An aspartate on a helix of 3-oxoadipate enol-lactonase, an enzyme from Pseudomonadota, lies amid small hydrophobic and charged side chains at the site this nanobody faces. All structures and outcomes here come from computation, and real binding may differ.

Target: MPYLDHAGARLFYTVDGPDGASAIVFSNSLGADHTMWQPQADALAGEYRVVRYDTRGHGRSTFDGKPFDIDTLGRDVLAVLDALEIDTAAFCGLSMGGSTGQWLGIHAPERFSHIVLANTAAKIGGTDGWNTRIATVLRDGMGVMVEPSVQRWFTSGFVARENAAIAPLREVLAALDPQGYAANCAAVRDADFRTTASSITVPVLVIAGSDDPSTTAAEGRALADAIPNARYLELPAAHISSFEQPARFTQALREFLR

Starting nanobody: QVQLQESGGGLVQAGGSLTLSCAVSGLISSINAMGWFRQAPGKEREFVAAIYAISGYTYYTDSVKGRFTISRDNAKNTVFLQMNSLKPEDTAVYYCAAMLKGVKLRVIRLEAYSYWGQGTQVTVSS

Backbone model:
Amino acid sequence: MPYLDHAGARLFYTVDGPDGASAIVFSNSLGADHTMWQPQADALAGEYRVVRYDTRGHGRSTFDGKPFDIDTLGRDVLAVLDALEIDTAAFCGLSMGGSTGQWLGIHAPERFSHIVLANTAAKIGGTDGWNTRIATVLRDGMGVMVEPSVQRWFTSGFVARENAAIAPLREVLAALDPQGYAANCAAVRDADFRTTASSITVPVLVIAGSDDPSTTAAEGRALADAIPNARYLELPAAHISSFEQPARFTQALREFLR
Amino acid sequence: QVQLQESGGGLVQAGGSLTLSCAVSGLISSINAMGWFRQAPGKEREFVAAIYAISGYTYYTDSVKGRFTISRDNAKNTVFLQMNSLKPEDTAVYYCAAMLKGVKLRVIRLEAYSYWGQGTQVTVSS
């Protein structure tokens, strides 16, 4: 079954590639779902067991409408691994998924061989900005978020060049449950790893976008510097670097996981 | 090492309820999952339910789904099995077991568990 029930949510997941291969789990950005990772899944499923899931309240995953925090988002990943009986996996999370990855590195390091933290920071954004976004989506729904999000997610050149490829990502965001989006905003708003990221001992790769306005390359560099064994890579992309620079992002994963 | 002590067994009428407890002590941080198994007279020990330590994800054998609930109180280091709508075929000795981190077997497998309690008898009369 591509669903599991966990902690008041029904989580959608998908698995590609050989059952016996080394596993990698992908965790989506706020406003996206598992489909943002399709370029990576297509490229890696020949050699890895590729696990993708939809974060609670995103895509095909539901939740019970109750507030949650980053601890819940981290435990959801572990529930997916436990349901699939995967003892150890690599993890790759982008933005919100990067906050989830930091939590996992701190609280469940034995479950992960490698952690990739893409387009993220130890503290993402400020409280006022997040509270404004929460209020906006609860008042106005998701439609008003679509074009501002795309402008942050991708460079203007990429949007102009690849508008057809981006259209499904617009549709995912437009169709999102505003309550699910808002609850995840609150979880990200309240996550702060600036004093605890140094305790992560799992091998880490931090990937940043040179043009990322949401989680800047400087913030990504600071995160890498805080983690004892982290490597740092900067790609010519905005916020969703895995989709904008799929070949470079995927090659970096292969090299880091080797 | 890990020590396990079951309690809460007894005699109950069909349709009734019991709660089993398993007190956990020792190297609790080494535990990946806790399980309940049972052994009816003349039968092999069989899986009932399991709970993962960090995620809280649960597994149940089909015959108990919807009737039994496994849970954990981390403050008390105690694992519970709430058994509702009990049937005579639930009559067995119930064992608590601990699976350590790093074991590469499924939680339903008896061989996955390194530490066991002494067992507690549950008898369901018709």
């Amino acid at each position: 079954m591509p669903y599991l029930d966990h902690a008041g949510a029904r989580l959608f997941y998908t698995v590609d590639g050989p059952d016996g291969a080394s596993a990698i789990v992908f965790s989506n950005s706020l406003g996206a779902d598992h489909t943002m990772w399709q370029p990576q899944a297509d490229a890696l499923a020949g050699e890895y067991r590729v696990v993708r899931y939809d974060t609670r309240g995103h895509g095909r995953s539901t939740f019970d409408g109750k507030p949650f925090d980053i601890d819940t988002l981290g435990r959801d990943v572990l529930a997916v691994l436990d349901a699939l009986e995967i003892d150890t996996a690599a993890f790759c999370g982008l933005s919100m998924g990067g906050s989830t990855g930091q939590w996992l590195g701190i609280h469940a390091p034995e479950r992960f061989s490698h952690i990739v933290l893409a387009n993220t920071a130890a503290k993402i954004g400020g409280t006022d900005g997040w509270n404004t976004r929460i209020a906006t989506v609860l008042r106005d729904g998701m439609g008003v978020m679509v074009e501002p999000s795309v402008q942050r997610w991708f460079t203007s050149g990429f949007v102009a060049r690849e508008n057809a490829a981006i259209a499904p990502l617009r549709e995912v965001l437009a169709a999102l449950d505003p309550q699910g989006y808002a609850a995840n905003c609150a979880a990200v708003r309240d996550a702060d790893f600036r004093t605890t990221a140094s305790s992560i001992t799992v091998p880490v790769l931090v990937i940043a976008g040179s043009d990322d306005p949401s989680t800047t390359a400087a913030e990504g560099r600071a995160l890498a510097d805080a983690i004892p064994n982290a490597r740092y890579l900067e790609l010519p992309a905005a916020h969703i670097s895995s989709f904008e620079q799929p070949a470079r992002f995927t090659q970096a994963l292969r090299e880091f996981l080797r | 090492q890990v020590q396990l002590q079951e309690s809460g067994g007894g005699l109950v009428q069909a349709g009734g309820s019991l709660t089993l407890s398993c007190a956990v002590s020792g190297l609790i941080s080494s535990i990946n999952a806790m399980g309940w198994f049972r052994q009816a007279p003349g039968k092999e020990r069989e899986f009932v339910a399991a709970i993962y330590a960090i995620s809280g994800y649960t597994y149940y054998t089909d015959s108990v789904k919807g009737r039994f609930t496994i849970s954990r109180d981390n403050a008390k280091n105690t694992v519970f099995l709430q058994m509702n709508s009990l049937k005579p075929e639930d009559t067995a000795v119930y064992y608590c077991a601990a699976m350590l981190k790093g074991v590469k077997l499924r939680v339903i497998r008896l061989e996955a568990y390194s530490y066991w309690g002494q067992g507690t008898q549950v008898t369901v009369s018709s």

Numbering is sequential along each chain, not by an antibody scheme. Residues belong to the binder unless marked as the target's. The aspartate is target D82, initially met by CDR2, while CDR3 pairs with target E85, D87 and E110. Each step makes replacements in the incumbent, the best design so far.

## Step 1

Q: N32 in CDR1 grazes target R111. What does N32D do?

A: It is predicted to impair binding severely, leaving no reliable pose. Despite that arginine, the site is largely acidic and may repel another carboxylate.

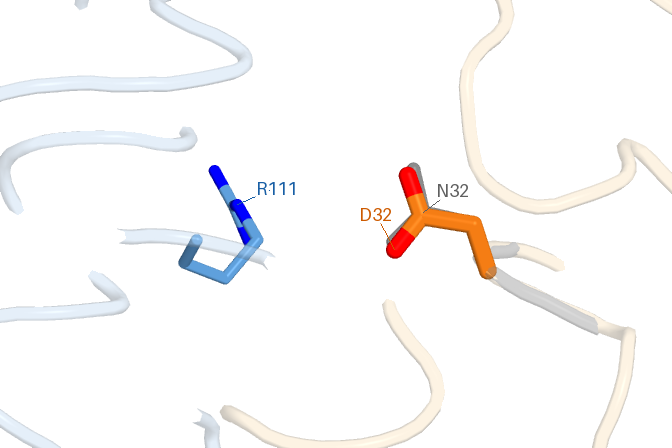
N32D beside target R111, laid onto the earlier pose, with the old side chain gray, the new one orange and target residues blue. Here and below, any dashes link polar atoms that lie close in one sampled model; only those that persist from model to model count as bonds in the text.

## Step 2

Q: In CDR2, I54 rests on target L78 and makes a backbone hydrogen bond to target R75, while Y57 covers target L4, A79, D82 and A83. How do I54M and Y57V fare?

A: The pair is predicted to impair binding greatly. No dependable placement emerges. Valine probably cannot cover the ring's footprint, though methionine may share the blame.

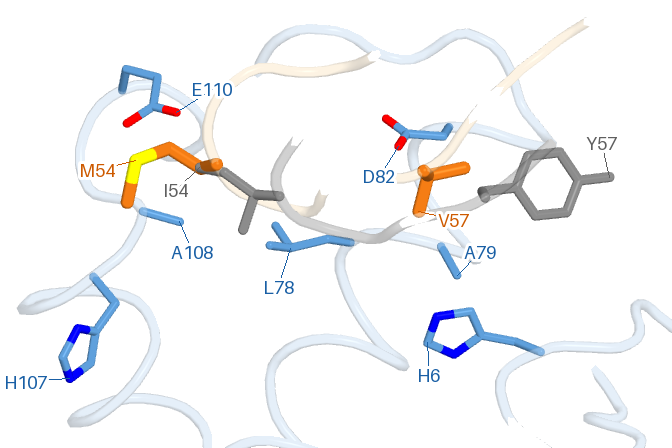
I54M and Y57V with target H6, L78, A79 and D82.

## Step 3

Q: Y52 in CDR2 leans on target D82. What follows from Y52H?

A: Binding is predicted to be sharply impaired, and the pose becomes uncertain. That modest contact hardly explains such a loss.

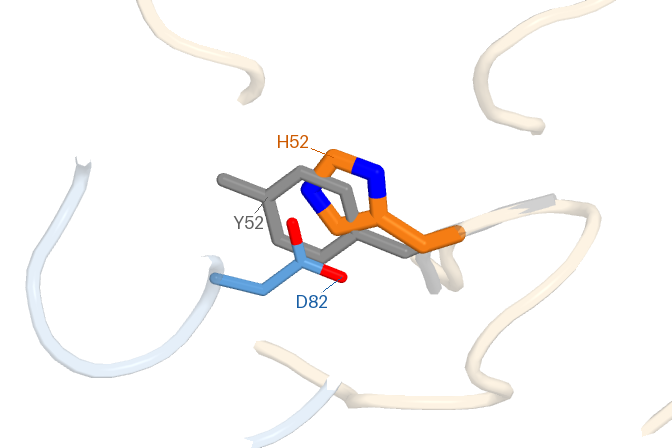
Y52H beside target D82.

## Step 4

Q: Y59 in CDR2 hydrogen-bonds to the backbone of target D82 and A83 and lies against target E85. M99 in CDR3 has no consistent contact. What about Y59H with M99K?

A: Together they are predicted to improve binding, giving a new incumbent. Neither new residue touches the target consistently, so contacts do not explain the gain.

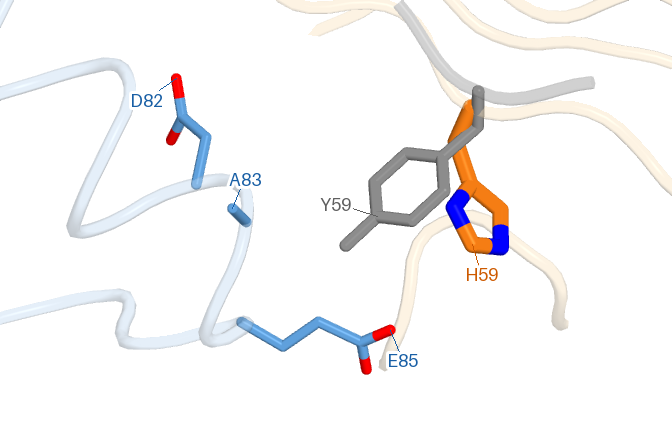
Y59H with target D82, A83 and E85.

## Step 5

Q: Y52 touches target D82. S55 in CDR2 nestles against target L78 and A79, hydrogen-bonding to target D82 and, through backbone, target H6. What do Y52W and S55H do?

A: They are predicted to impair binding heavily, with no settled pose. Both are larger, so crowding is plausible, especially in the serine's snug spot.

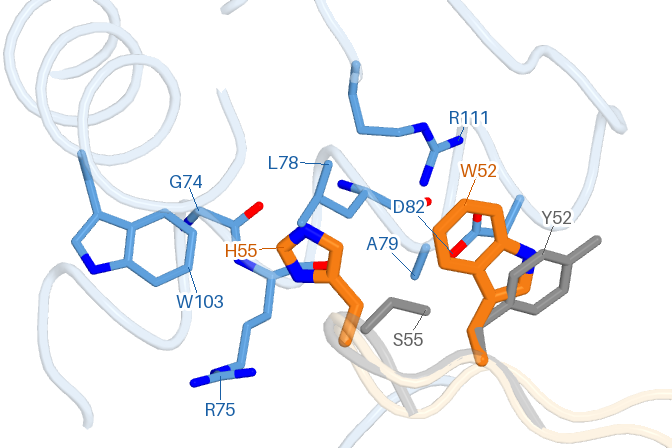
S55H and Y52W, laid onto the earlier pose, near target L78, A79 and D82.

## Step 6

Q: I54 and S55 both rest on target L78, and S55 hydrogen-bonds to target D82. How do I54T and S55A compare?

A: This variant is predicted to impair binding badly and cannot be placed reliably. Threonine offers less hydrophobic surface and alanine lacks the hydroxyl; either could matter.

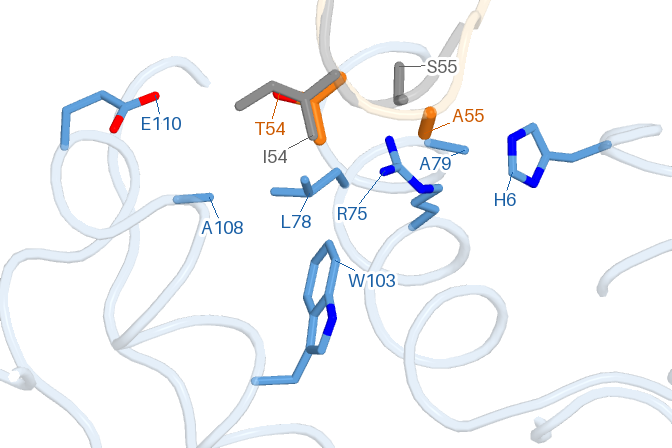
S55A and I54T, laid onto the earlier pose, near target R75, L78 and A79.

## Step 7

Q: N32 skims target R111, and Y52 lies on target D82. What comes of N32S and Y52G?

A: Predicted binding is about unchanged, and the incumbent stays. S32 has no lasting contact and G52 only brushes target D82. Y57 gains target H6 while S55 loses target A79. Neither old side chain seems essential here.

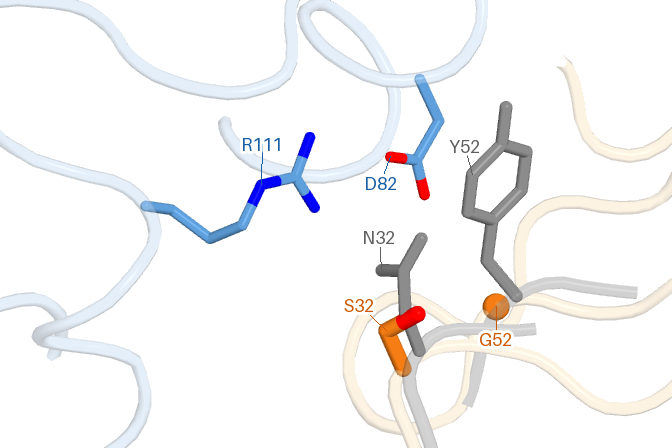
Y52G and N32S with target D82 and R111.

## Step 8

Q: Y52 still leans on target D82. What does Y52H do with H59 and K99 present?

A: It is predicted to leave binding much the same and is not kept. H52 touches and hydrogen-bonds to target D82, perhaps offset by K101 losing its salt bridge to target E110. The contrast with step 3 suggests that the rest of the binder matters.

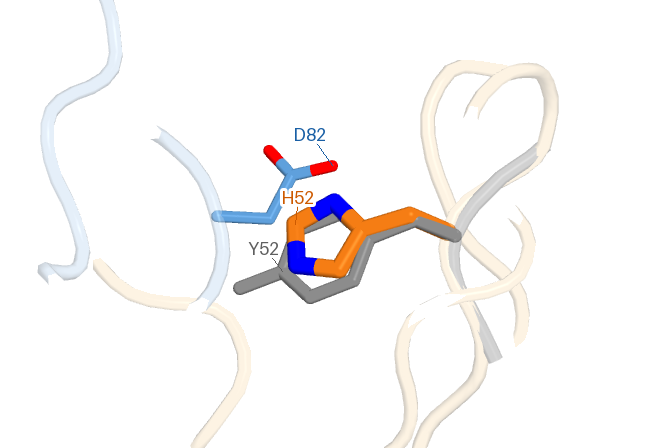
Y52H next to target D82.

## Step 9

Q: N32 makes only glancing contact with target R111. What is the effect of N32R?

A: It is predicted to improve binding and joins the incumbent. R32 forms a salt bridge with target D87 and lies against target R111 despite their like charges. V107 gains a backbone hydrogen bond to target E85. A long, positive side chain probably suits this acidic patch, where aspartate fared poorly.

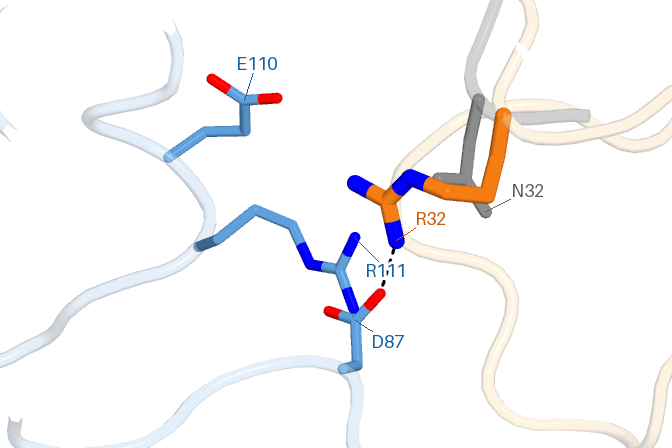
N32R with target D87, E110 and R111.

## Step 10

Q: I54, S55 and Y57 cover the target helix from R75 to A83, and V107 in CDR3 makes a backbone hydrogen bond to target E85. What about I54V, S55I, Y57F and V107I?

A: The set is predicted to impair binding drastically, and no trustworthy pose remains. Trading serine's hydroxyl for bulk is a likely cause, but no replacement is isolated.

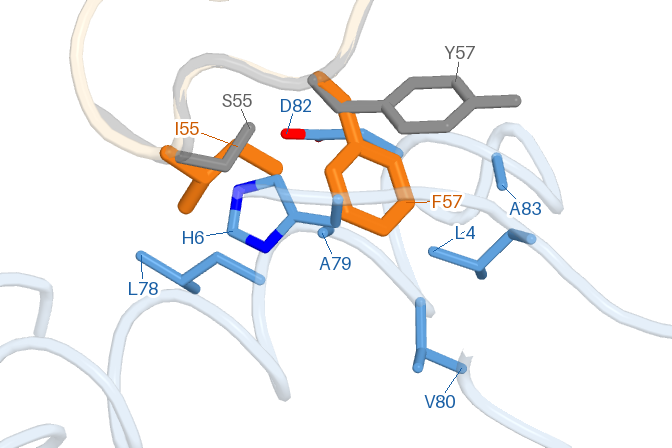
Y57F and S55I, laid onto the earlier pose, near target L4, L78, A79 and D82.

## Step 11

Q: Y52 and S55 meet target D82, G56 in CDR2 grazes target H6, and L105 in CDR3 grazes target E85. How do Y52F, S55A, G56P and L105Y fare?

A: Binding is predicted to be severely impaired, without a clear pose. The serine's hydroxyl is again missing, and proline may distort the loop.

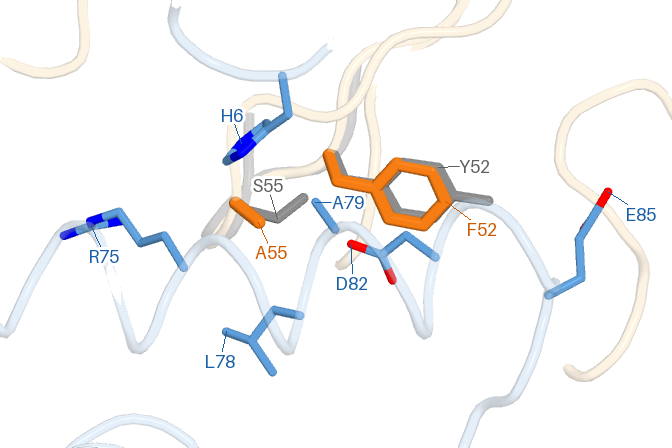
S55A and Y52F, laid onto the earlier pose, near target L78, A79 and D82.

## Step 12

Q: Y52 rests against target D82. What does Y52G do alone?

A: Little change in binding is predicted, so the incumbent stands. G52 scarcely reaches target D82, S55 loses target A79, and V107 loses its hydrogen bond. The ring appears dispensable in this background.

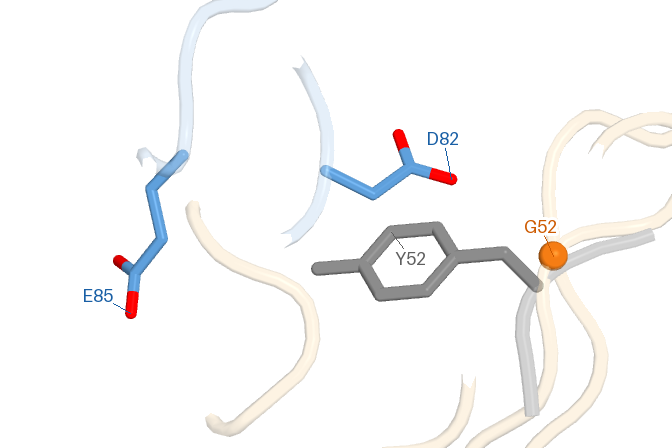
Y52G with target D82 and E85.

## Step 13

Q: Y52 touches target D82, H59 has no regular contact, K101 in CDR3 pairs with target E110, and L105 skims target E85. What follows from Y52G, H59Y, K101L and L105G?

A: The combination is predicted to improve binding and becomes the incumbent. L101 lies against target D87, E110 and R111, Y59 again hydrogen-bonds to the backbone of target D82, and both glycines make only faint contact. R32 adds salt bridges to target D82 and E85, while K104 and R106 lose theirs.

Removing the ring at 52 may give R32 room, but it brought no gain alone, so credit belongs to the group.

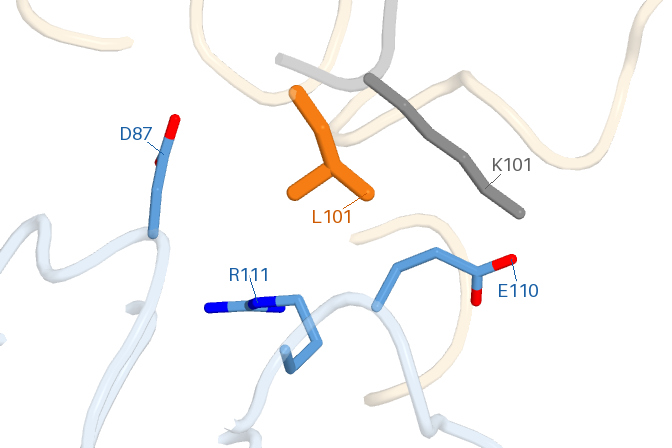
K101L with target D87, E110 and R111.

## Step 14

Q: L101 sits against target D87, E110 and R111. What does L101D do?

A: It is predicted to impair binding substantially. D101 still touches target E110, putting like charges together. R32 loses its salt bridge to target E85, which R106 regains, and G102 loses its backbone hydrogen bond to target D87. Repulsion is the likely cause, since lysine and leucine both fit here.

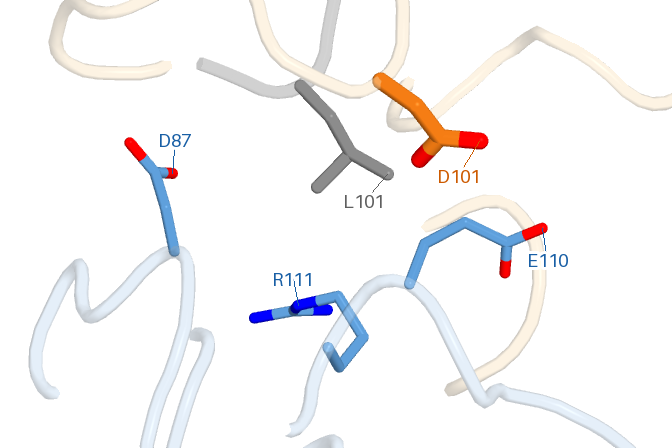
L101D with target D87, E110 and R111.

## Step 15

Q: R32 pairs with target D82, E85 and D87, and I54 rests on target L78 and A108. L101 touches target D87, E110 and R111, and R106 in CDR3 touches target E85. What about R32M, I54G, L101I and R106D?

A: They are predicted to impair binding greatly, leaving the placement unresolved. Lost salt bridges, lost hydrophobic packing and a new acid facing target E85 could each contribute.

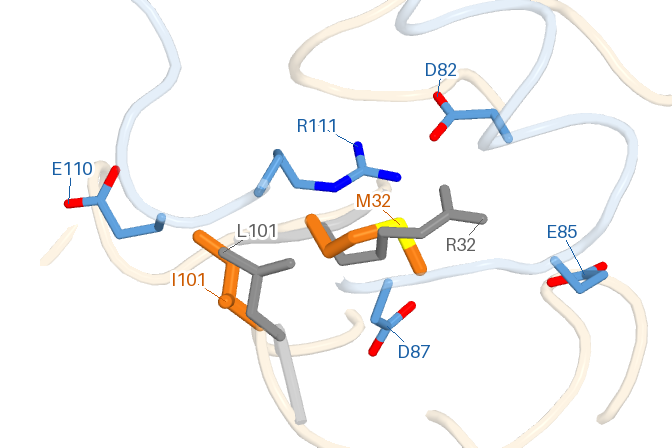
R32M and L101I, laid onto the earlier pose, near target D82, E85, D87 and E110.

## Step 16

Q: Y57 spreads over target L4, H6, A79, D82 and A83. How does Y57R fare?

A: It is predicted to impair binding steeply. R57 only skims that surface, Y59 and V107 lose their hydrogen bonds, and L101 leaves target E110. This patch apparently needs a broad ring more than a positive charge.

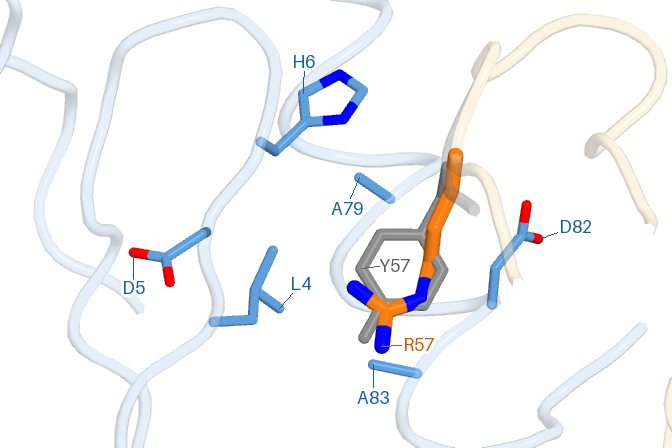
Y57R with target L4, D5, H6, A79, D82 and A83.

## What the predictions favor

The best design comes from step 13 and carries N32R, Y52G, M99K, K101L and L105G. Its interface is modelled with confidence, and it is predicted to bind far better than the start.

Final nanobody: QVQLQESGGGLVQAGGSLTLSCAVSGLISSIRAMGWFRQAPGKEREFVAAIGAISGYTYYTDSVKGRFTISRDNAKNTVFLQMNSLKPEDTAVYYCAAKLLGVKGRVIRLEAYSYWGQGTQVTVSS

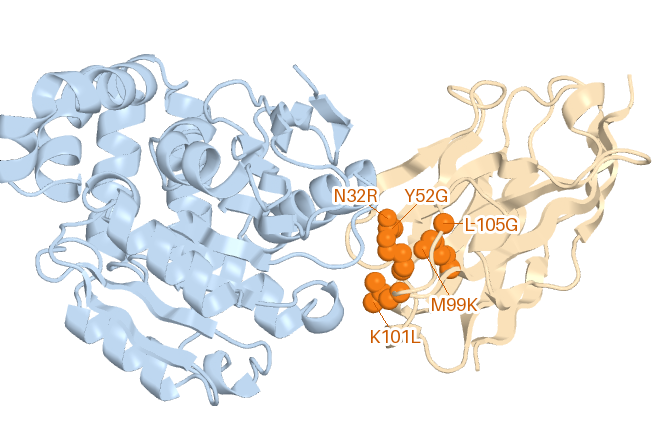
The final complex, target pale blue and binder pale orange, with side chains that differ from the start as orange spheres.

Against the helix bearing target L78, A79 and D82, the predictions favor hydrophobic I54, small hydrogen-bonding S55 and aromatic Y57, though only 57 was varied alone. At 32 they favor arginine, which reaches target D82, E85 and D87. Leucine suits 101, beside target E110 and R111, and the backbones of G102 and V107 bond to target D87 and E85. Positions 52 and 59 are more flexible, depending on the other replacements present.

The predictions argue against acidic side chains at 32 or 101, giving up the ring at 57, and combinations that disturb I54 or S55.